A helical glutamine lay at the heart of the site, where all three heavy-chain CDR loops of the starting antibody Fv converged. The target was the large ribosomal subunit protein uL29 from Phycisphaerales. Every statement about binding rests on a computed assessment of a predicted structure, not on measurement.

Target sequence: MKASEIKKLSDDQIAAEIKTTRRQIFDLRSQAVTEKLENPGQKSVLRRDVARLLTEKRQRDIAAKGA

Starting Fv: VH: QVQLVQSGAEVKKPGSSVKVSCKASGGTFSSYLFSWVRQAPGQGLEWMGWIVAIYKKTNYAQKFQGRVIITADESSNTAYMELNSLKSEDTAVYYCAKSLEIVYLLSSPRSNVALGIWGQGTMVTVSS VL: DIVLTQTPLSLPVSLGDQASISCRSSQSVVDSDGNTYLHWYLQKPGQSPKLLIYKTSKRASGVPDRFSGSGSGTDFTLKISRVEAEDLGVYFCSQADQDLRITFGAGTKLELK

This is the structural model for those sequences.
């Protein structure tokens, strides 16, 4: 997901997407314990998306404080 | 190993409804796309719709819009397909199938929803 | 929705032959990321379909290397280098668009002469 698309999300939407994406990383980790994943690179994509969402959230938290 | 186990064969009258279940074993459910595909006797595969439970999102083929309802129960790892107002041409084997990869709707690139695991199929016969 | 046209609809072969199955889409199935979301399934007699090839050329787990997929844009091909008896059945191409809406080709029956 592009950073420009993340900037269009509300604060509540960002929080929801962080929660959902973390749940998906957990699901992949749980699946990998019991079976071989067909696409092991999928977790890297999700980790990148979480990092981008957290960066935007932090920037918004800083802006709210400095106002 | 993940398996999809579907409910048993059904015989229905025209105008009635059918609800087919698809239980996923193996513990991972909510992040995958579960698709319903039917096959009339001697015919090809016809996509009906899918659900991704973690997003509470469905998508239906235009042909079935208004007649099909796809739902999921995350606590039981079970997807359901209900087809209403049955006709004789709805006689088919109904398959559920699980995507090979998880679906993440905010990600680029596009999610790969190739159907990696298929249920055994459920025969639904509609006759008067 | 995107229409997939398979040719031939029936492909009689002898064991050991090379087989080639074509799938043509009504619109380009290449995504803006350069990936092509075109897949191949095999349905053996009396069985559920099974995934063979995904994203044009990637073999699913357990699929022998005698199966290969290729193509781009609107034209896609599945090849079997040496047909074995276990390869008989109906082959379907399939695609998912940007909204993840799925369509299938009509199928190609691979059968003995």
């Amino acid at each position: 997901m592009k950073a420009s698309e993340i900037k269009k999300l509300s604060d509540d939407q960002i929080a929801a997407e962080i929660k959902t994406t973390r749940r998906q990383i957990f699901d992949l980790r749980s699946q990998a314990v019991t079976e071989k994943l067909e696409n092991p690179g999928q977790k890297s994509v999700l980790r990148r998306d979480v990092a981008r969402l957290l960066t935007e959230k932090r920037q918004r938290d800083i802006a709210a404080k400095g106002a | 190993q993940v398996q999809l186990v579907q409910s048993g064969a059904e015989v229905k009258k025209p105008g009635s409804s059918v609800k087919v279940s698809c239980k996923a074993s193996g513990g991972t459910f909510s992040s995958y796309l579960f698709s319903w595909v039917r096959q009339a006797p001697g015919q090809g595969l016809e996509w009906m719709g899918w659900i991704v439970a973690i997003y509470k999102k469905t998508n239906y083929a235009q042909k079935f819009q208004g007649r099909v309802i796809i739902t999921a129960d995350e606590s039981s790892n079970t997807a359901y397909m209900e087809l209403n107002s049955l006709k004789s041409e709805d006689t088919a084997v109904y398959y559920c199938a699980k995507s090979l990869e998880i679906v993440y709707l905010l990600s680029s690139p596009r999610s790969n929803v190739a159907l990696g695991i298929w249920g055994q199929g459920t025969m639904v016969t509609v006759s008067s | 929705d995107i229409v997939l046209t398979q040719t031939p609809l029936s492909l009689p072969v002898s064991l050991g032959d090379q087989a080639s199955i074509s799938c043509r889409s009504s619109q380009s199935v290449v995504d803006s990321d350069g990936n092509t979301y075109l897949h191949w399934y095999l349905q053996k007699p009396g069985q559920s379909p099974k995934l063979l090839i995904y994203k044009t050329s990637k073999r699913a787990s357990g699929v022998p290397d005698r199966f290969s997929g290729s193509g781009s844009g609107t034209d896609f091909t599945l090849k079997i280098s040496r047909v074995e008896a276990e390869d008989l059945g109906v082959y379907f191409c399939s695609q998912a668009d940007q909204d993840l809406r799925i369509t299938f080709g009509a199928g190609t029956k691979l059968e003995l002469k």

Numbering runs sequentially along each chain and follows no antibody scheme. Antibody residues are marked heavy or light, and all others, including that glutamine, Q24, are the target's.

## Design 1

Heavy Y32T/A53P with light D99S was predicted to bind better than the starting Fv and became the current lead. Shortening heavy Y32 in CDR-H1 removed its hydrogen bond to Q31, while the other two positions had no lasting target contact before or after. The pose shifted, bringing heavy V2 and T28 to E35 and heavy S31 against D27, at the cost of some CDR-H3 packing with Q42 and L46. This repositioning may explain the gain, but no single substitution could be credited.

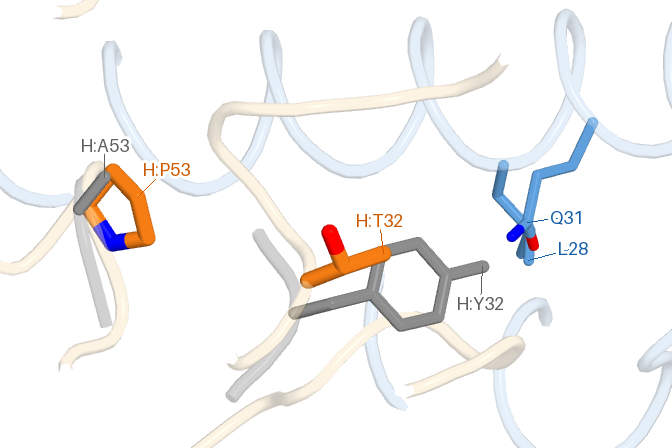
Heavy Y32T/A53P with target L28 and Q31, showing old side chains in gray, new ones in orange and target residues in blue. Dashes in these pictures mark polar contacts in a single prediction; only those that persist from model to model count as bonds in the text.

## Design 2

With heavy S30K/S31Y/Y55E, predicted binding was much weaker. In the current lead, heavy S30 and S31 hydrogen-bonded to R23 and D27, respectively, and heavy Y55 in CDR-H2 lay against T20 and Q24. The variant could not be placed reliably. Lysine beside arginine, crowding near D27 and loss of the aromatic ring were all plausible causes.

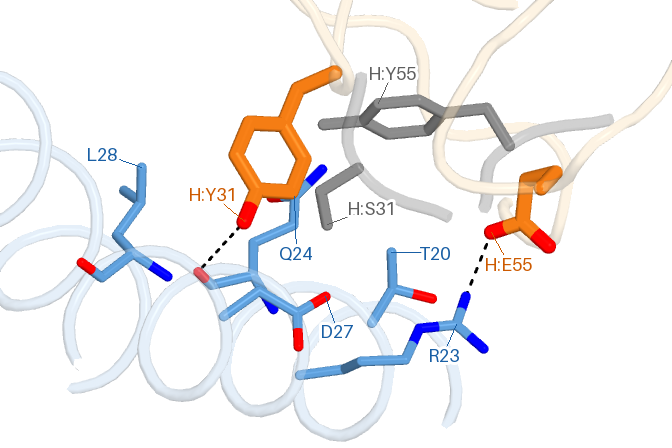
Heavy S31Y/Y55E with target T20, R23, Q24 and D27.

## Design 3

Heavy G27A/T32S/I102T was much less likely to bind, by the model, and gave no dependable pose. Heavy G27 and T32 had only grazed the target, whereas heavy I102 in CDR-H3 had nestled among Q24, D27, L28, Q31 and Q42. A smaller, polar threonine may have filled that space poorly.

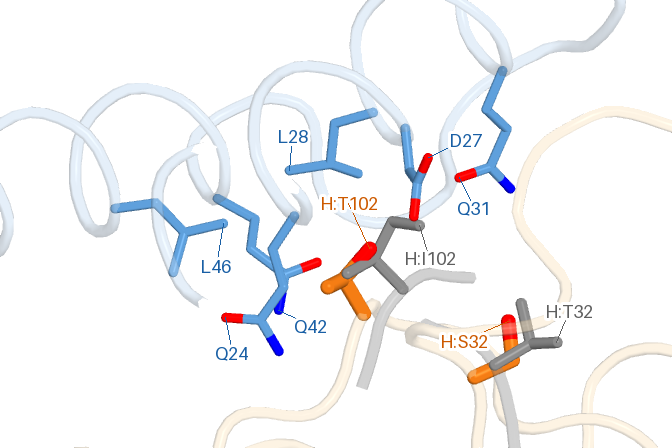
Heavy T32S/I102T with target Q24, L28, Q31 and Q42.

## Design 4

The CDR-H1 variant heavy G27H/T28N/S31Y was expected to be a much weaker binder. Heavy T28 had rested against D27 and Q31, with heavy S31 bonded to D27 and heavy G27 just reaching E35. Larger side chains may not have fitted so near the helix, although the variant's placement was too uncertain to tell.

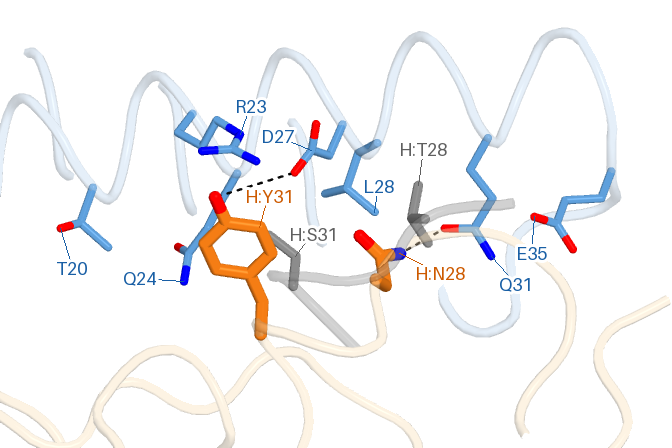
Heavy T28N/S31Y with target Q24, D27, Q31 and E35.

## Design 5

Heavy I54K/I102E/S108L was predicted to bind far worse, and its position on the target was unresolved. Heavy I54 had covered T20 and R23, while heavy S108 had only skimmed V45 and R48. Both isoleucines gave way to charged residues, which probably disfavored packing, since charges are costly to remove from water.

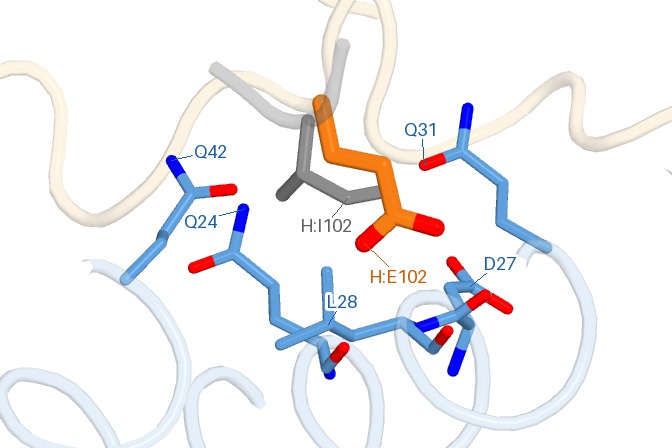
Heavy I102E, laid onto the earlier design's pose, with target Q24, D27, L28, Q31 and Q42.

## Design 6

Heavy S31L/L100H/S108L made predicted binding much weaker, leaving no trustworthy pose. Leucine could not reproduce the side-chain hydrogen bond from heavy S31 to D27. Heavy L100 had bonded to Q31 through its backbone and heavy S108 was peripheral, so their contacts offered little explanation.

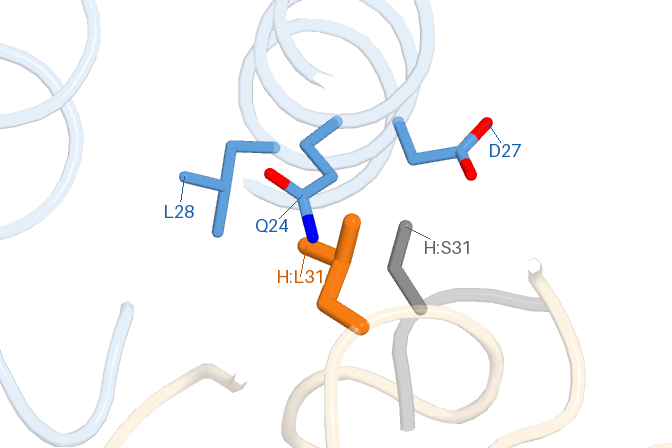
Heavy S31L with target Q24, D27 and L28.

## Design 7

The CDR-H3 variant heavy E101R/Y104P/S108L was far less likely to bind, by the model. Heavy E101 had hydrogen-bonded to N39, and heavy Y104 had lain across V45, L46 and D49, with a hydrogen bond to the last. No reliable complex emerged, but proline removed that ring and may also have distorted the loop.

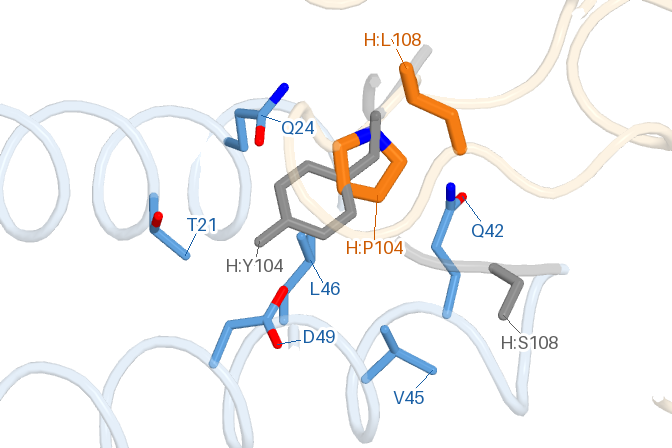
Heavy Y104P/S108L with target V45, L46 and D49.

## Design 8

For heavy Y104P/S107T/P109R, predicted binding was weaker. Heavy P104 still touched L46 but lost the tyrosine's contacts with V45 and D49. Heavy T107 made no lasting contact, and heavy R109 only brushed V45, as the proline had. New packing between heavy L105 and E17 apparently did not compensate.

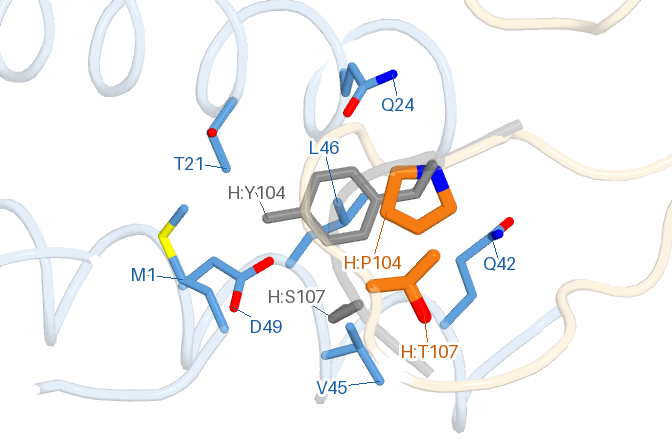
Heavy Y104P/S107T with target M1, V45, L46 and D49.

## Design 9

Heavy S31L/L100Y/I102M was expected to be a far weaker binder and could not be positioned with confidence. The serine that bonded to D27 was again missing, and a flexible methionine replaced the branched isoleucine beside L28. Either change, or the added bulk at heavy position 100, could have spoiled the fit.

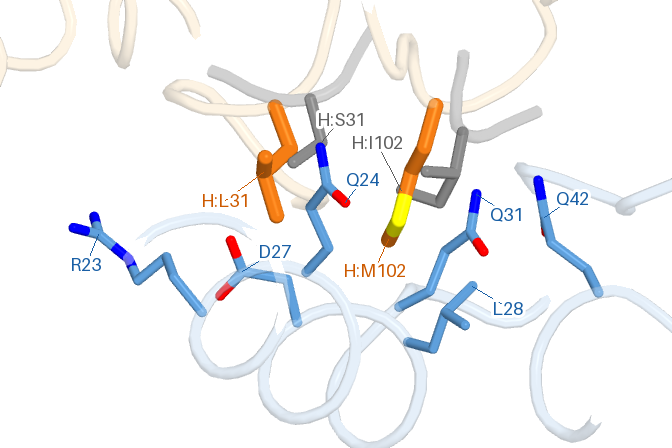
Heavy S31L/I102M with target Q24, D27, L28 and Q42.

## Design 10

Heavy T32Y/L100I/E101R was predicted to bind better and became the current lead. The restored heavy Y32 hydrogen-bonded to Q31 and N39 and leaned against E35. Heavy position 100 traded its backbone bond to Q31 for packing with E38. Heavy R101 lay against N39, the glutamate's former partner, and bonded to the E38 backbone, while heavy S31 switched from D27 to Q24. Arginine plausibly suited this acidic stretch better than glutamate, although its contribution was not isolated.

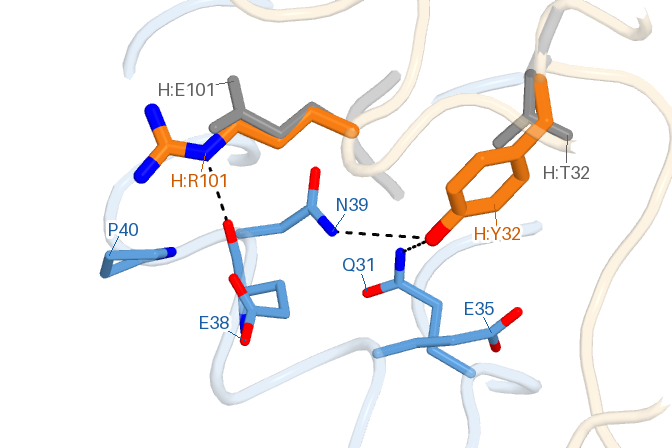
Heavy T32Y/E101R, with the old binder laid onto the new pose, near target Q31, E35, E38 and N39.

## Design 11

Adding heavy S30Y/S107T weakened predicted binding. Heavy Y30 packed against R23 in place of the serine's hydrogen bond, and heavy Y55 lost its bond to Q24. Heavy T107 kept the hydrogen bond to D49, so the visible losses lay around R23 and Q24, though a cost from threonine could not be excluded.

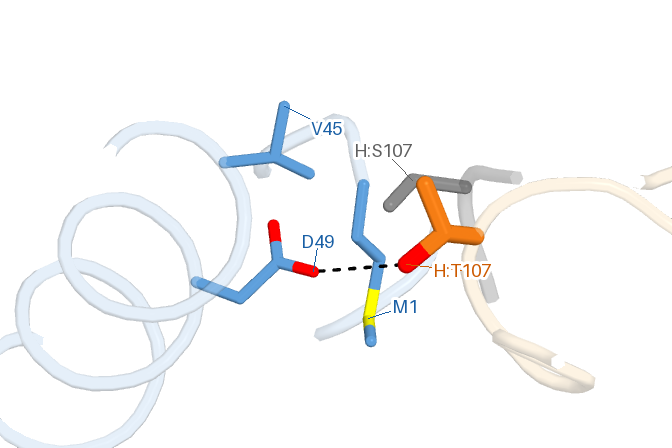
Heavy S107T with target M1, V45 and D49.

## Design 12

Heavy I54E/I100H/I102E was much less likely to bind, by the model, and had no well-defined pose. Heavy I54 had contacted T20, R23 and Q24, heavy I100 had met E38, and heavy I102 had met Q42. Polar or charged replacements probably sacrificed this packing, even where glutamate might have paired with R23.

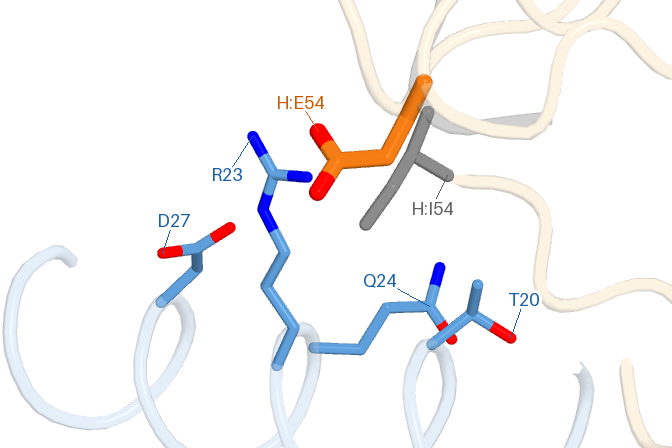
Heavy I54E with target T20, R23, Q24 and D27.

## Design 13

With heavy Y55R/K98N/I102L, the Fv was predicted to bind much worse, and its placement was uncertain. Asparagine could not keep the salt bridge from heavy K98 to E35. Arginine displaced a tyrosine that had covered T20 and bonded to E17 and Q24. These changes seemed likelier causes than the conservative exchange beside Q42.

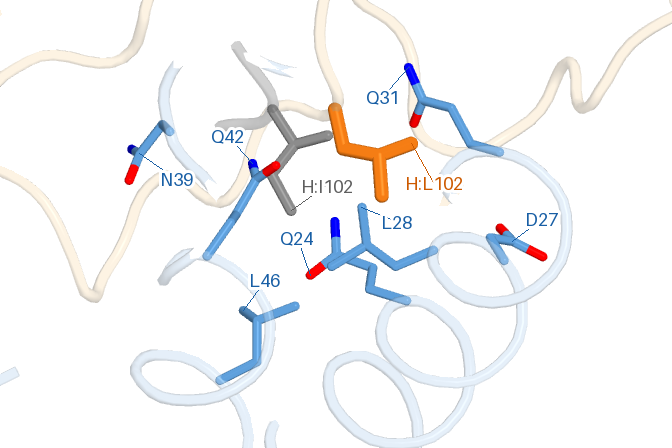
Heavy I102L with target Q24, L28, N39 and Q42.

## Design 14

Heavy Y55F/I102L gave stronger predicted binding and became the current lead. Heavy F55 lost the hydrogen bonds to E17 and Q24 but packed against T20 and Q24, suggesting that the ring mattered more than the hydroxyl. Heavy L102 kept the backbone bond to N39 and gave up packing with Q42. Further along CDR-H3, heavy L105 gained a backbone bond to M1 and contact with L53, and heavy L106 reached I6, although heavy R101 no longer lay against N39. Leucine was thus tolerated here, pointing to the other substitutions as the problem in design 13.

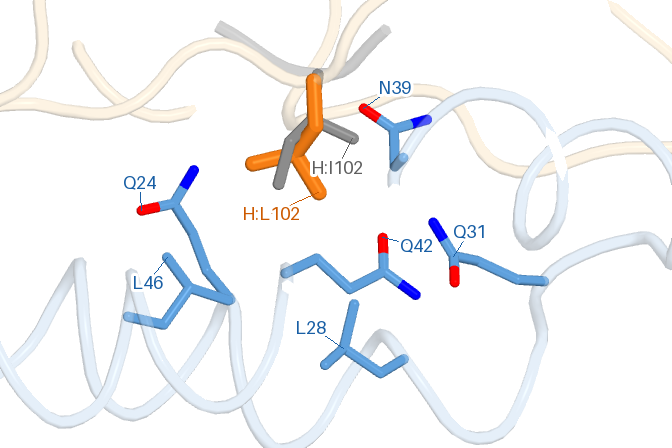
Heavy I102L with target L28, Q31, N39, Q42 and L46.

## Design 15

Heavy S31N/L102V was expected to be a much weaker binder. Heavy N31 hydrogen-bonded to D27 instead of Q24, and heavy V102 lost the backbone bond to N39, making only glancing contact with Q24, L28 and Q31. The bonds from heavy Y32 to N39 and heavy L106 to D49 also disappeared, suggesting a wider loosening.

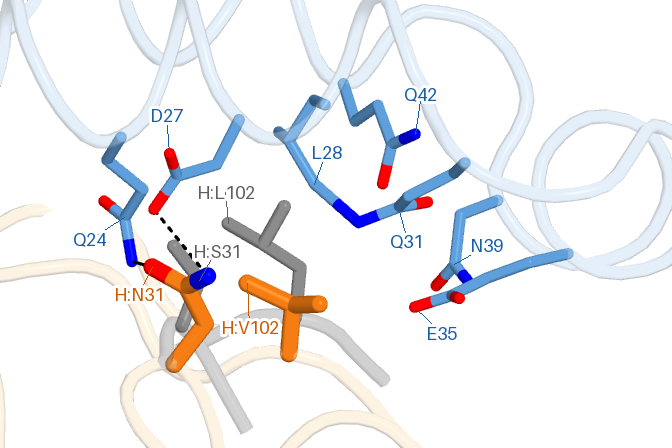
Heavy S31N/L102V with target Q24, D27, L28, Q31 and N39.

## Final design and target preferences

Design 14 was the best overall, with a confidently modelled interface and much stronger predicted binding than the starting Fv. It carried heavy A53P/Y55F/L100I/E101R/I102L and light D99S, with heavy position 32 back at tyrosine.

Final Fv: VH: QVQLVQSGAEVKKPGSSVKVSCKASGGTFSSYLFSWVRQAPGQGLEWMGWIVPIFKKTNYAQKFQGRVIITADESSNTAYMELNSLKSEDTAVYYCAKSIRLVYLLSSPRSNVALGIWGQGTMVTVSS VL: DIVLTQTPLSLPVSLGDQASISCRSSQSVVDSDGNTYLHWYLQKPGQSPKLLIYKTSKRASGVPDRFSGSGSGTDFTLKISRVEAEDLGVYFCSQADQSLRITFGAGTKLELK

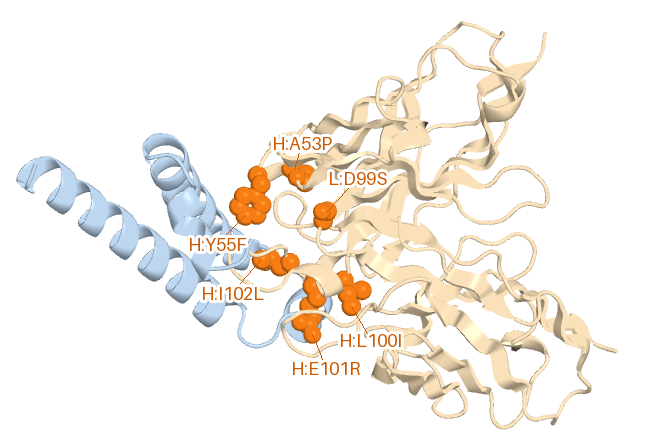
The whole final complex, with the target pale blue, the binder pale orange and side chains that differ from the start as orange spheres.

The predictions favored an interface carried by the heavy chain. Around T20, R23 and Q24, they preferred small serines at heavy 30 and 31, isoleucine at heavy 54 and an aromatic ring at heavy 55. From Q31 to N39, they favored hydrogen bonding by heavy T28 and Y32, with basic heavy K98 and R101 facing E35 and E38. Heavy E74 added a salt bridge to R23. In CDR-H3, they favored leucine or isoleucine at heavy 102, tyrosine at heavy 104 over V45 and L46, and leucines at heavy 105 and 106 near M1, I6 and L53, supported by backbone hydrogen bonds.

The predictions disfavored designs with larger residues at heavy 30 or 31, charges at heavy 54, 55 or 102, smaller side chains at heavy 102, proline at heavy 104, or loss of heavy K98. Because substitutions always came in groups, these preferences remained inferences from combined changes.